The target was an L,D-transpeptidase catalytic domain-containing protein from Cyanophyceae, the cyanobacteria, and the sequence used may cover only one domain of it.

Target sequence: MFKYWQTISSVFVTTLFLSAFSGWINLINSDVAIAQTASRSVRNQDIERLKRSGQRWIEIRLRSQRLLAWQGNRLVYAVVVSTGKSATPTPTGIFNIQTKHPTARMQGEDYNVPDVPHVMYYSGNYGIHGAYWHRSFGIPISHGCTNVAPDHAAWLYRWASVGTPVVVR

The site lay mostly on loops, with strand residues and a bit of helix alongside, and it mixed aromatic rings, prolines and charged side chains. The binder was a nanobody of 118 residues, numbered here sequentially along the chain rather than by an antibody scheme.

Starting binder: EVQLVESGGGLVQPGGSLTLSCAASGFTFSSSVMAWYRQAPGKKRELVAAISVDGSTYYMDSVKGRFTISRDNAKNSVYLQMNSLRAEDTAVYYCARIDPYSGGKTSWGQGTLVTVSS

A model of the two together, with the target as the first chain:
């Protein structure tokens, strides 16, 4: 989860230039971002903009448990996935792939999975990756990541790049 | 309490075949993810193949099409059929039980050595 520190803590803590006024807190309490990814609504105009752009982009549809890979307005791949369960939902919004890893360990409070294949993080610890340990695709069972069958995850990993938009709705 | 005992390793010529076996005890085998790892001298241990509770399989790219993982829940055993062996397959092979939900407790066997053309 090294990405978490790099993504959020890459802050300019230049907030400490204020001197004499030494307001209390300063500051500190208010601007330290301990951020979880918040859900945001995805507007039709955002989708239409991506379709007109001609670029590669990924759509994750939570209600249908589907991942769609697009080139502009042309669908090039579609796969059944498993996203976050209700207690640990996958946030909605528009993101982009930030890092890619051939394998990674994925861990949290009640899980620790070694050698997860084809990992693409798009927001903090949220990512798209292969899942070799279950077959529950079509059922939201994860802790927030999008689980893909390993061969499909390999295809997505080769197809997508850092910067590829990821739309979760 | 978890025990994993590998067997079937040995010396084999390139292009040959071996079958590795792993006898498991001390846990509910039919509800566990089972895997084979390998570690060559001076290299990091790497996941070779895995088989889920539902029978879904995963293979690392370099062994896909040559290796087959299988399980027999009645015998509490997991197997690795290795065909078309190459020198780069030389390693100690470990049976593993992966528990994705219990704080990352991976249990390991003692390992069995596979040598391809020494």
């Amino acid at each position: 989860m090294f990405k978490y520190w790099q993504t959020i803590s890459s802050v300019f803590v230049t907030t400490l230039f204020l001197s004499a006024f030494s307001g209390w807190i300063n500051l500190i309490n208010s601007d330290v971002a301990i951020a979880q990814t918040a859900s945001r609504s995805v507007r039709n105009q955002d989708i239409e903009r991506l379709k007109r752009s001609g670029q590669r982009w990924i759509e994750i549809r939570l209600r249908s448990q589907r991942l769609l890979a697009w080139q502009g307005n042309r669908l090039v791949y579609a796969v059944v996935v498993s996203t976050g369960k209700s207690a640990t939902p996958t946030p909605t919004g528009i993101f982009n792939i930030q890092t890619k890893h051939p394998t990674a360990r994925m861990q949290g409070e009640d899980y620790n999975v070694p050698d997860v294949p084809h990992v693409m993080y798009y927001s903090g610890n949220y990512g798209i990756h292969g899942a070799y340990w279950h077959r529950s695709f079509g059922i939201p069972i994860s802790h927030g990541c999008t689980n893909v069958a390993p061969d499909h995850a390999a295809w997505l990993y080769r197809w997508a790049s850092v910067g590829t938009p990821v739309v979760v709705r | 309490e978890v025990q994993l005992v590998e067997s079937g390793g040995g010396l084999v010529q390139p292009g040959g075949s071996l079958t590795l076996s792993c006898a498991a005890s001390g846990f509910t085998f039919s509800s566990s993810v089972m895997a084979w790892y390998r570690q060559a001298p001076g290299k990091k241990r790497e996941l070779v193949a895995a088989i889920s509770v539902d029978g879904s399989t995963y293979y690392m790219d370099s062994v896909k099409g040559r290796f087959t993982i299988s399980r027999d829940n009645a015998k509490n055993s997991v197997y690795l059929q290795m065909n078309s062996l190459r020198a780069e397959d030389t390693a100690v092979y470990y049976c593993a039980r992966i528990d994705p939900y219990s704080g990352g407790k991976t249990s390991w066997g003692q390992g069995t050595l596979v040598t391809v053309s020494s």

All structures and binding effects described here were predicted rather than measured, and they may be mistaken.

In the starting model, all three binding loops (CDR1, CDR2 and CDR3) reached the target, gathering around its Tyr132 and Trp133. The framework also took part: binder Tyr37 and Leu47 met target Asp115, and binder Lys64 formed a salt bridge with target Asp151. Each step made one swap in the parent, meaning the best design up to that point, and was judged against it.

## Step 1: Ile98Tyr

For binding to the target, Ile98Tyr was predicted to be highly detrimental. In the parent, Ile98 of CDR3 rested against target Pro114 and Tyr132, whereas the variant could not be placed on the target with confidence. A compact hydrophobic side chain suits those two rings, and tyrosine was probably too large for the space. Ile98 stayed.

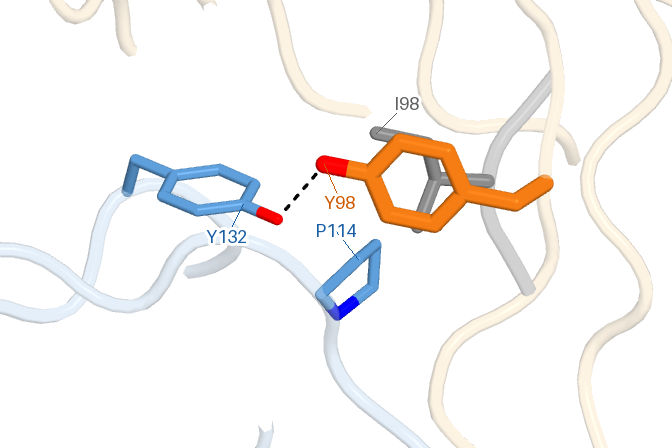
Ile98Tyr is shown beside target Pro114 and Tyr132, with the old side chain in gray, the new one in orange and target residues in blue. Only one of the repeated predictions is pictured each time, with dashes for its possible hydrogen bonds; a bond that most other predictions lack is treated as absent in the text.

## Step 2: Tyr58Arg

Here Tyr58Arg was examined, and predicted binding was greatly diminished. Tyr58 of CDR2 had lain against target Pro117, Tyr132 and Pro150; with arginine, no reliable complex emerged. Aromatic faces pack well against prolines, and a flexible, charged chain was likely a poor substitute. The parent kept its tyrosine.

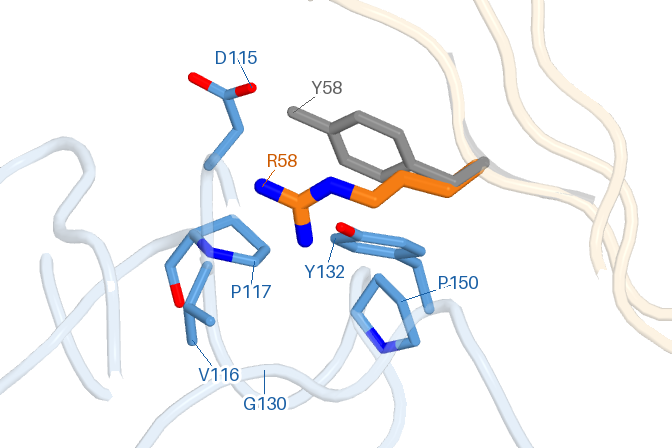
Tyr58Arg is laid onto the parent's pose, among target residues including Pro117, Tyr132 and Pro150.

## Step 3: Asp54Ser

With Asp54Ser, the binder was expected to bind the target less well. Asp54 of CDR2 had sat against target Arg135, but the variant's placement was too uncertain to read contacts from. Serine removed a negative charge next to a positive residue, which may explain the loss. The swap was dropped.

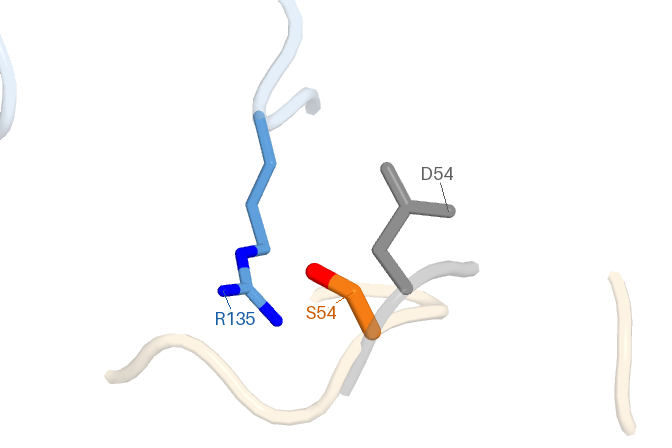
Asp54Ser is shown next to target Arg135.

## Step 4: Asp54Trp

Asp54Trp, at the same position, seemed to hurt predicted binding badly. The contact with target Arg135 gave way to a model with no dependable binding arrangement. Tryptophan can stack against arginine, but here the lost charge and added bulk apparently outweighed any such benefit. Asp54 was retained.

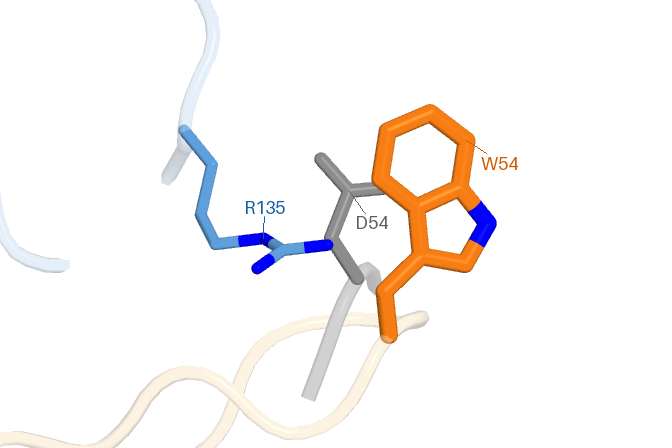
Asp54Trp is overlaid on the parent's pose beside target Arg135.

## Step 5: Tyr101Asn

According to the structural model, Tyr101Asn sharply decreased binding. Tyr101 of CDR3 had only grazed target Asp110, Tyr111 and Trp133, yet the variant had no trustworthy fit to the site. Such light contacts did not explain so large a loss, though the loop may have needed a sizeable, largely nonpolar side chain here. The parent was unchanged.

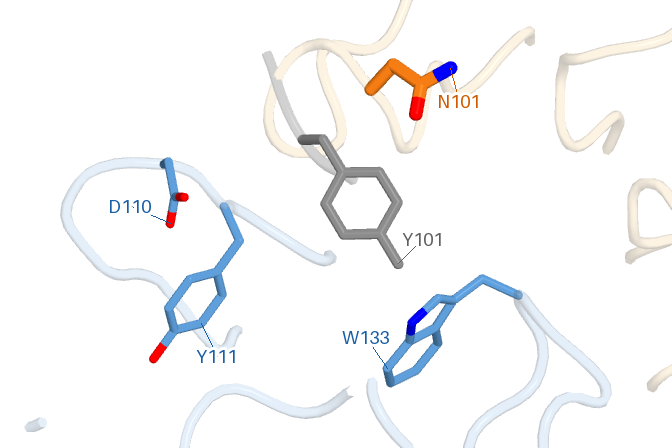
Tyr101Asn is laid onto the parent's pose near target Asp110, Tyr111 and Trp133.

## Step 6: Tyr101Glu

Tyr101Glu was computed to be strongly detrimental to binding. Where tyrosine had brushed target Asp110, Tyr111 and Trp133, no contacts could be assigned securely to glutamate. Like asparagine, it offered little nonpolar surface, and its charge may also have been repelled by target Asp110. It was not kept.

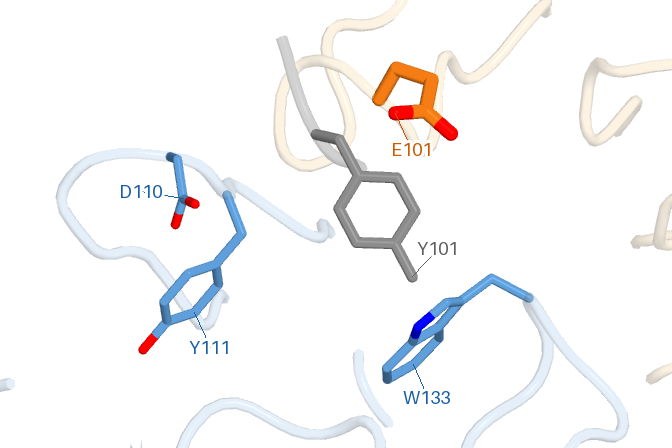
Tyr101Glu is superimposed on the parent's pose with target Asp110, Tyr111 and Trp133.

## Step 7: Gly104Tyr

This step examined Gly104Tyr, which greatly diminished modelled binding. Gly104 of CDR3 had just reached target Asn112, and the variant left the binder's position unresolved. Glycine takes almost no room and permits backbone angles that strain other residues, so tyrosine may have crowded the interface or reshaped the loop. Glycine remained.

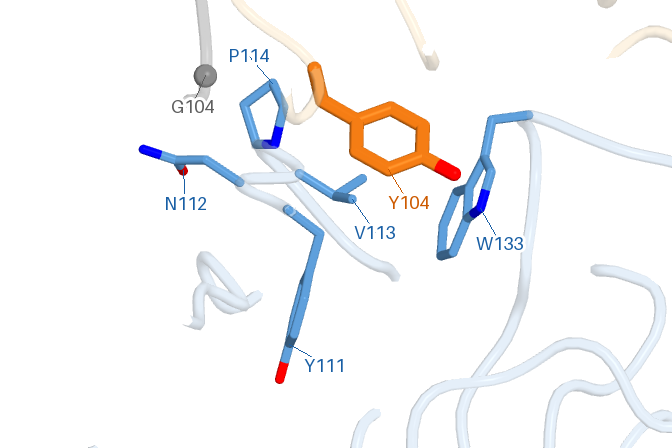
Gly104Tyr is laid onto the parent's pose near target Tyr111, Asn112, Val113, Pro114 and Trp133.

## Step 8: Tyr58Trp

Once Tyr58Trp was made, the binder was predicted to bind far worse. The packing of Tyr58 against target Pro117, Tyr132 and Pro150 had no reliable counterpart in the variant. Being aromatic was evidently not enough, and taken with the arginine result this suggested a patch matched to tyrosine's size and shape. The swap was discarded.

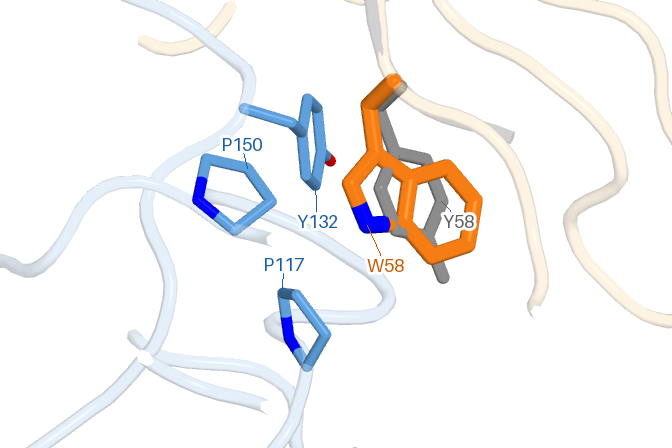
Tyr58Trp is shown with target Pro117, Tyr132 and Pro150.

## Step 9: Ile98Trp

In the structural model, Ile98Trp decreased binding by a wide margin. Isoleucine had fitted against target Pro114 and Tyr132, while tryptophan yielded no convincing complex. As with tyrosine, the likely difficulty was bulk, since extra hydrophobic surface helps only where there is room for it. The parent stood.

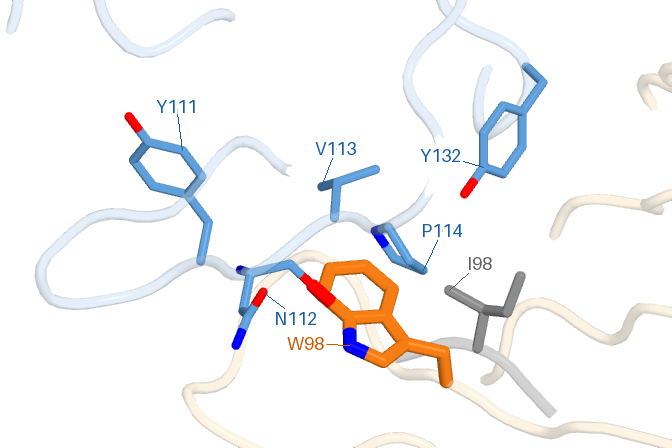
Ile98Trp is shown among target Tyr111, Asn112, Val113, Pro114 and Tyr132.

## Step 10: Ser56Gly

Ser56Gly seemed to help predicted binding a great deal. Ser56 of CDR2 had formed a hydrogen bond to target Arg135, whereas glycine only skimmed target Tyr132 and Arg135. The contacts alone did not account for the gain. Glycine may have relaxed the CDR2 turn or left more room for the arginine, and a hydrogen bond can be worth little when water could supply it instead. This variant became the parent.

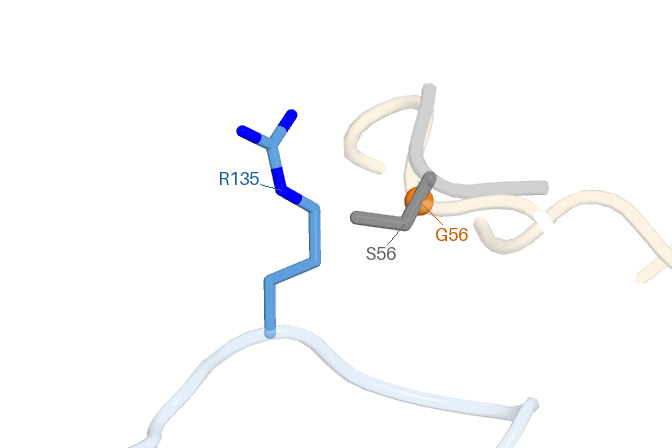
Ser56Gly is shown beside target Arg135.

## Step 11: Ile98Glu

For binding to the target, Ile98Glu was predicted to be very harmful. Ile98 still lay against target Pro114 and Tyr132 in the new parent, but the glutamate variant could not be positioned reliably. Burying a charge against those rings would cost it its surrounding water with no opposite charge in return, a plausible cause of the loss. Isoleucine was kept.

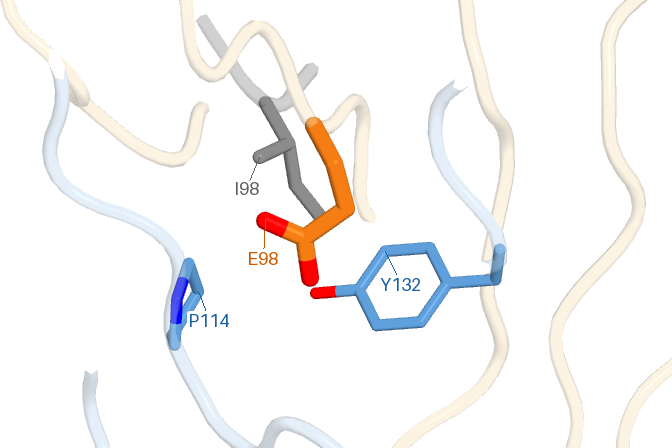
Ile98Glu is shown with target Pro114 and Tyr132.

## Step 12: Ser52Asn

When Ser52Asn was examined, computed binding was diminished. Ser52 of CDR2 had nestled against target Trp133, and asparagine leaned on target Arg135 instead. Nearby, binder Asp54 gained a salt bridge with that arginine but lost its hydrogen bonds to it, which had involved the backbone of each residue. The longer side chain appeared to disturb a close fit that the salt bridge could not make up for. Ser52 stayed.

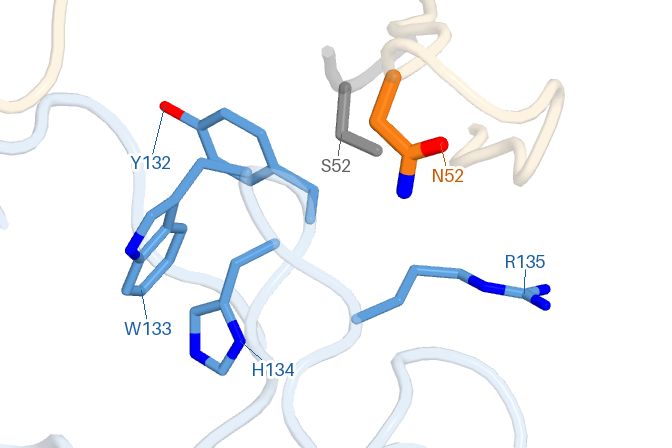
Ser52Asn is shown alongside target Tyr132, Trp133, His134 and Arg135.

## Step 13: Thr57Ile

With Thr57Ile in place, the binder was expected to bind better. Both threonine and isoleucine at this CDR2 position made only glancing contact with target Pro150. The difference appeared elsewhere, as binder Asp54 now also pressed against target His134. The benefit was therefore probably indirect, perhaps through a small shift in how the loop sat. Ile57 was carried forward with Gly56.

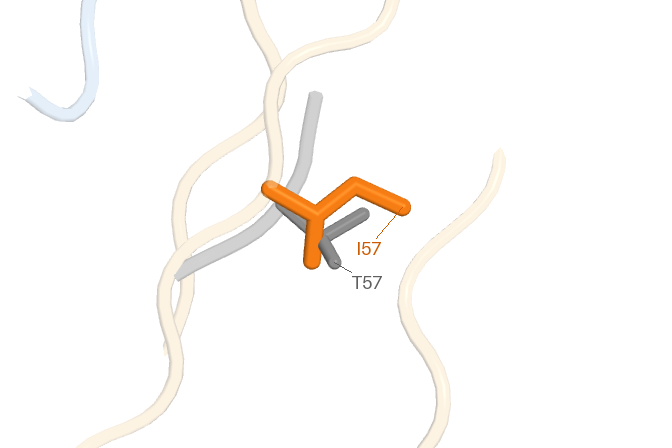
Thr57Ile is shown alone, with no target residue close enough to be drawn.

## Step 14: Asp54Asn

Asp54Asn appeared to hurt modelled binding. Aspartate had contacted target His134 and Arg135 and hydrogen-bonded to the latter's backbone. Asparagine still lay against Arg135, but bonded to it through its own backbone and lost the His134 contact. Since the two side chains are nearly the same size, this result, together with serine and tryptophan, pointed to a role for the carboxylate itself. The swap was set aside.

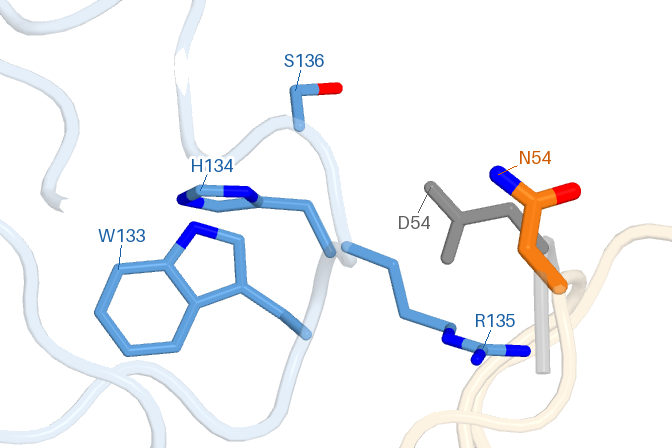
Asp54Asn is shown with target Trp133, His134, Arg135 and Ser136.

## Step 15: Pro100Ile

According to the structural model, Pro100Ile increased binding. Pro100 of CDR3 had made a backbone-to-backbone hydrogen bond with target Asn112 and rested on target Trp133. Isoleucine preserved both and also reached target Val113. Its branched side chain likely covered more of this hydrophobic patch without upsetting the backbone pairing. Ile100 joined Gly56 and Ile57 in the parent.

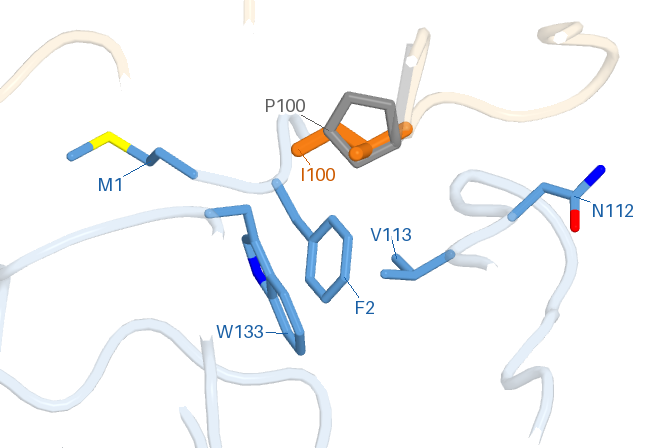
Pro100Ile is shown among target residues including Asn112, Val113 and Trp133.

## Step 16: Tyr101Leu

For binding, Tyr101Leu was predicted to be roughly neutral. Leucine, like tyrosine, only brushed target Asp110, Tyr111 and Asn112, while binder Asp54 gained a backbone hydrogen bond to target Arg135. The contrast with asparagine and glutamate suggested that nonpolar bulk mattered more here than the ring, although those swaps were made in an earlier parent. With no clear gain, Tyr101 remained.

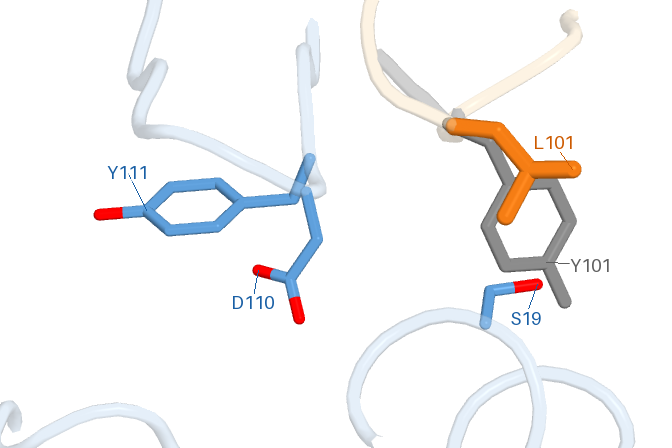
Tyr101Leu is shown with the parent laid onto the variant's pose, near target Ser19, Asp110 and Tyr111.

## Step 17: Val33Phe

Here Val33Phe was examined, and predicted binding fell steeply. Val33 of CDR1 had touched both target Tyr132 and Trp133, but phenylalanine kept only the Trp133 contact. The ring was probably too big to settle against both residues, and it may have disturbed the packing around them. The swap was not kept.

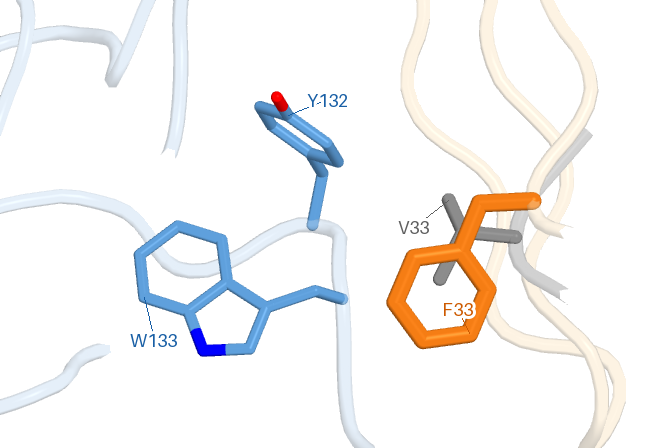
Val33Phe is shown beside target Tyr132 and Trp133.

## The best design and what the target wants

The best design carried Ser56Gly, Thr57Ile and Pro100Ile. It was predicted to bind far better than the start, and its interface was modelled with confidence.

Final binder: EVQLVESGGGLVQPGGSLTLSCAASGFTFSSSVMAWYRQAPGKKRELVAAISVDGGIYYMDSVKGRFTISRDNAKNSVYLQMNSLRAEDTAVYYCARIDIYSGGKTSWGQGTLVTVSS

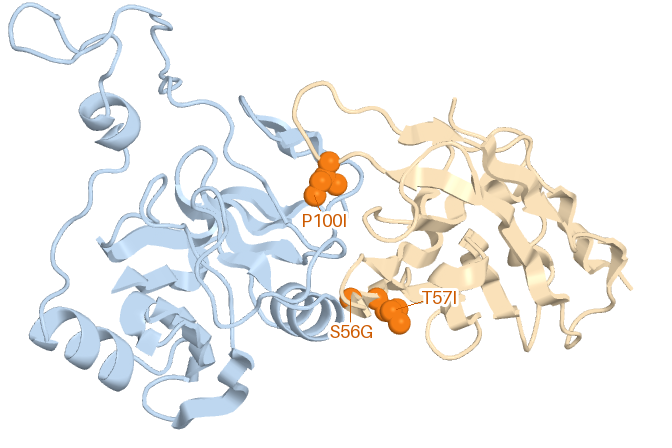
The whole final complex is shown with the target in pale blue, the binder in pale orange and the side chains that differ from the start as orange spheres.

The predictions favored a closely fitted surface around target Tyr132 and Trp133 and the nearby prolines. On the binder, that meant branched hydrophobic residues at Val33, Ile98 and Ile100, tyrosine at 58, a small serine at 52, and aspartate at 54 beside target His134 and Arg135. Glycine at 56 and isoleucine at 57 were preferred despite little direct contact, and position 101 accepted tyrosine or leucine.

Polar contacts completed the modelled interface. The backbones of binder Ile100 and Gly104 bonded to target Asn112, while binder Tyr37, Lys64 and Ser102 paired with target Asp115, Asp151 and the Glu109 backbone, respectively. Those last three binder positions were never varied, so their importance was untested.

The predictions argued against large rings at binder positions 33, 54, 98 and 104, a negative charge at 98, arginine or tryptophan at 58, asparagine at 52, asparagine or glutamate at 101, and loss of the carboxylate at 54. Every swap that introduced a larger aromatic side chain was predicted to weaken binding severely, which suggested a site that rewarded close fit over added size.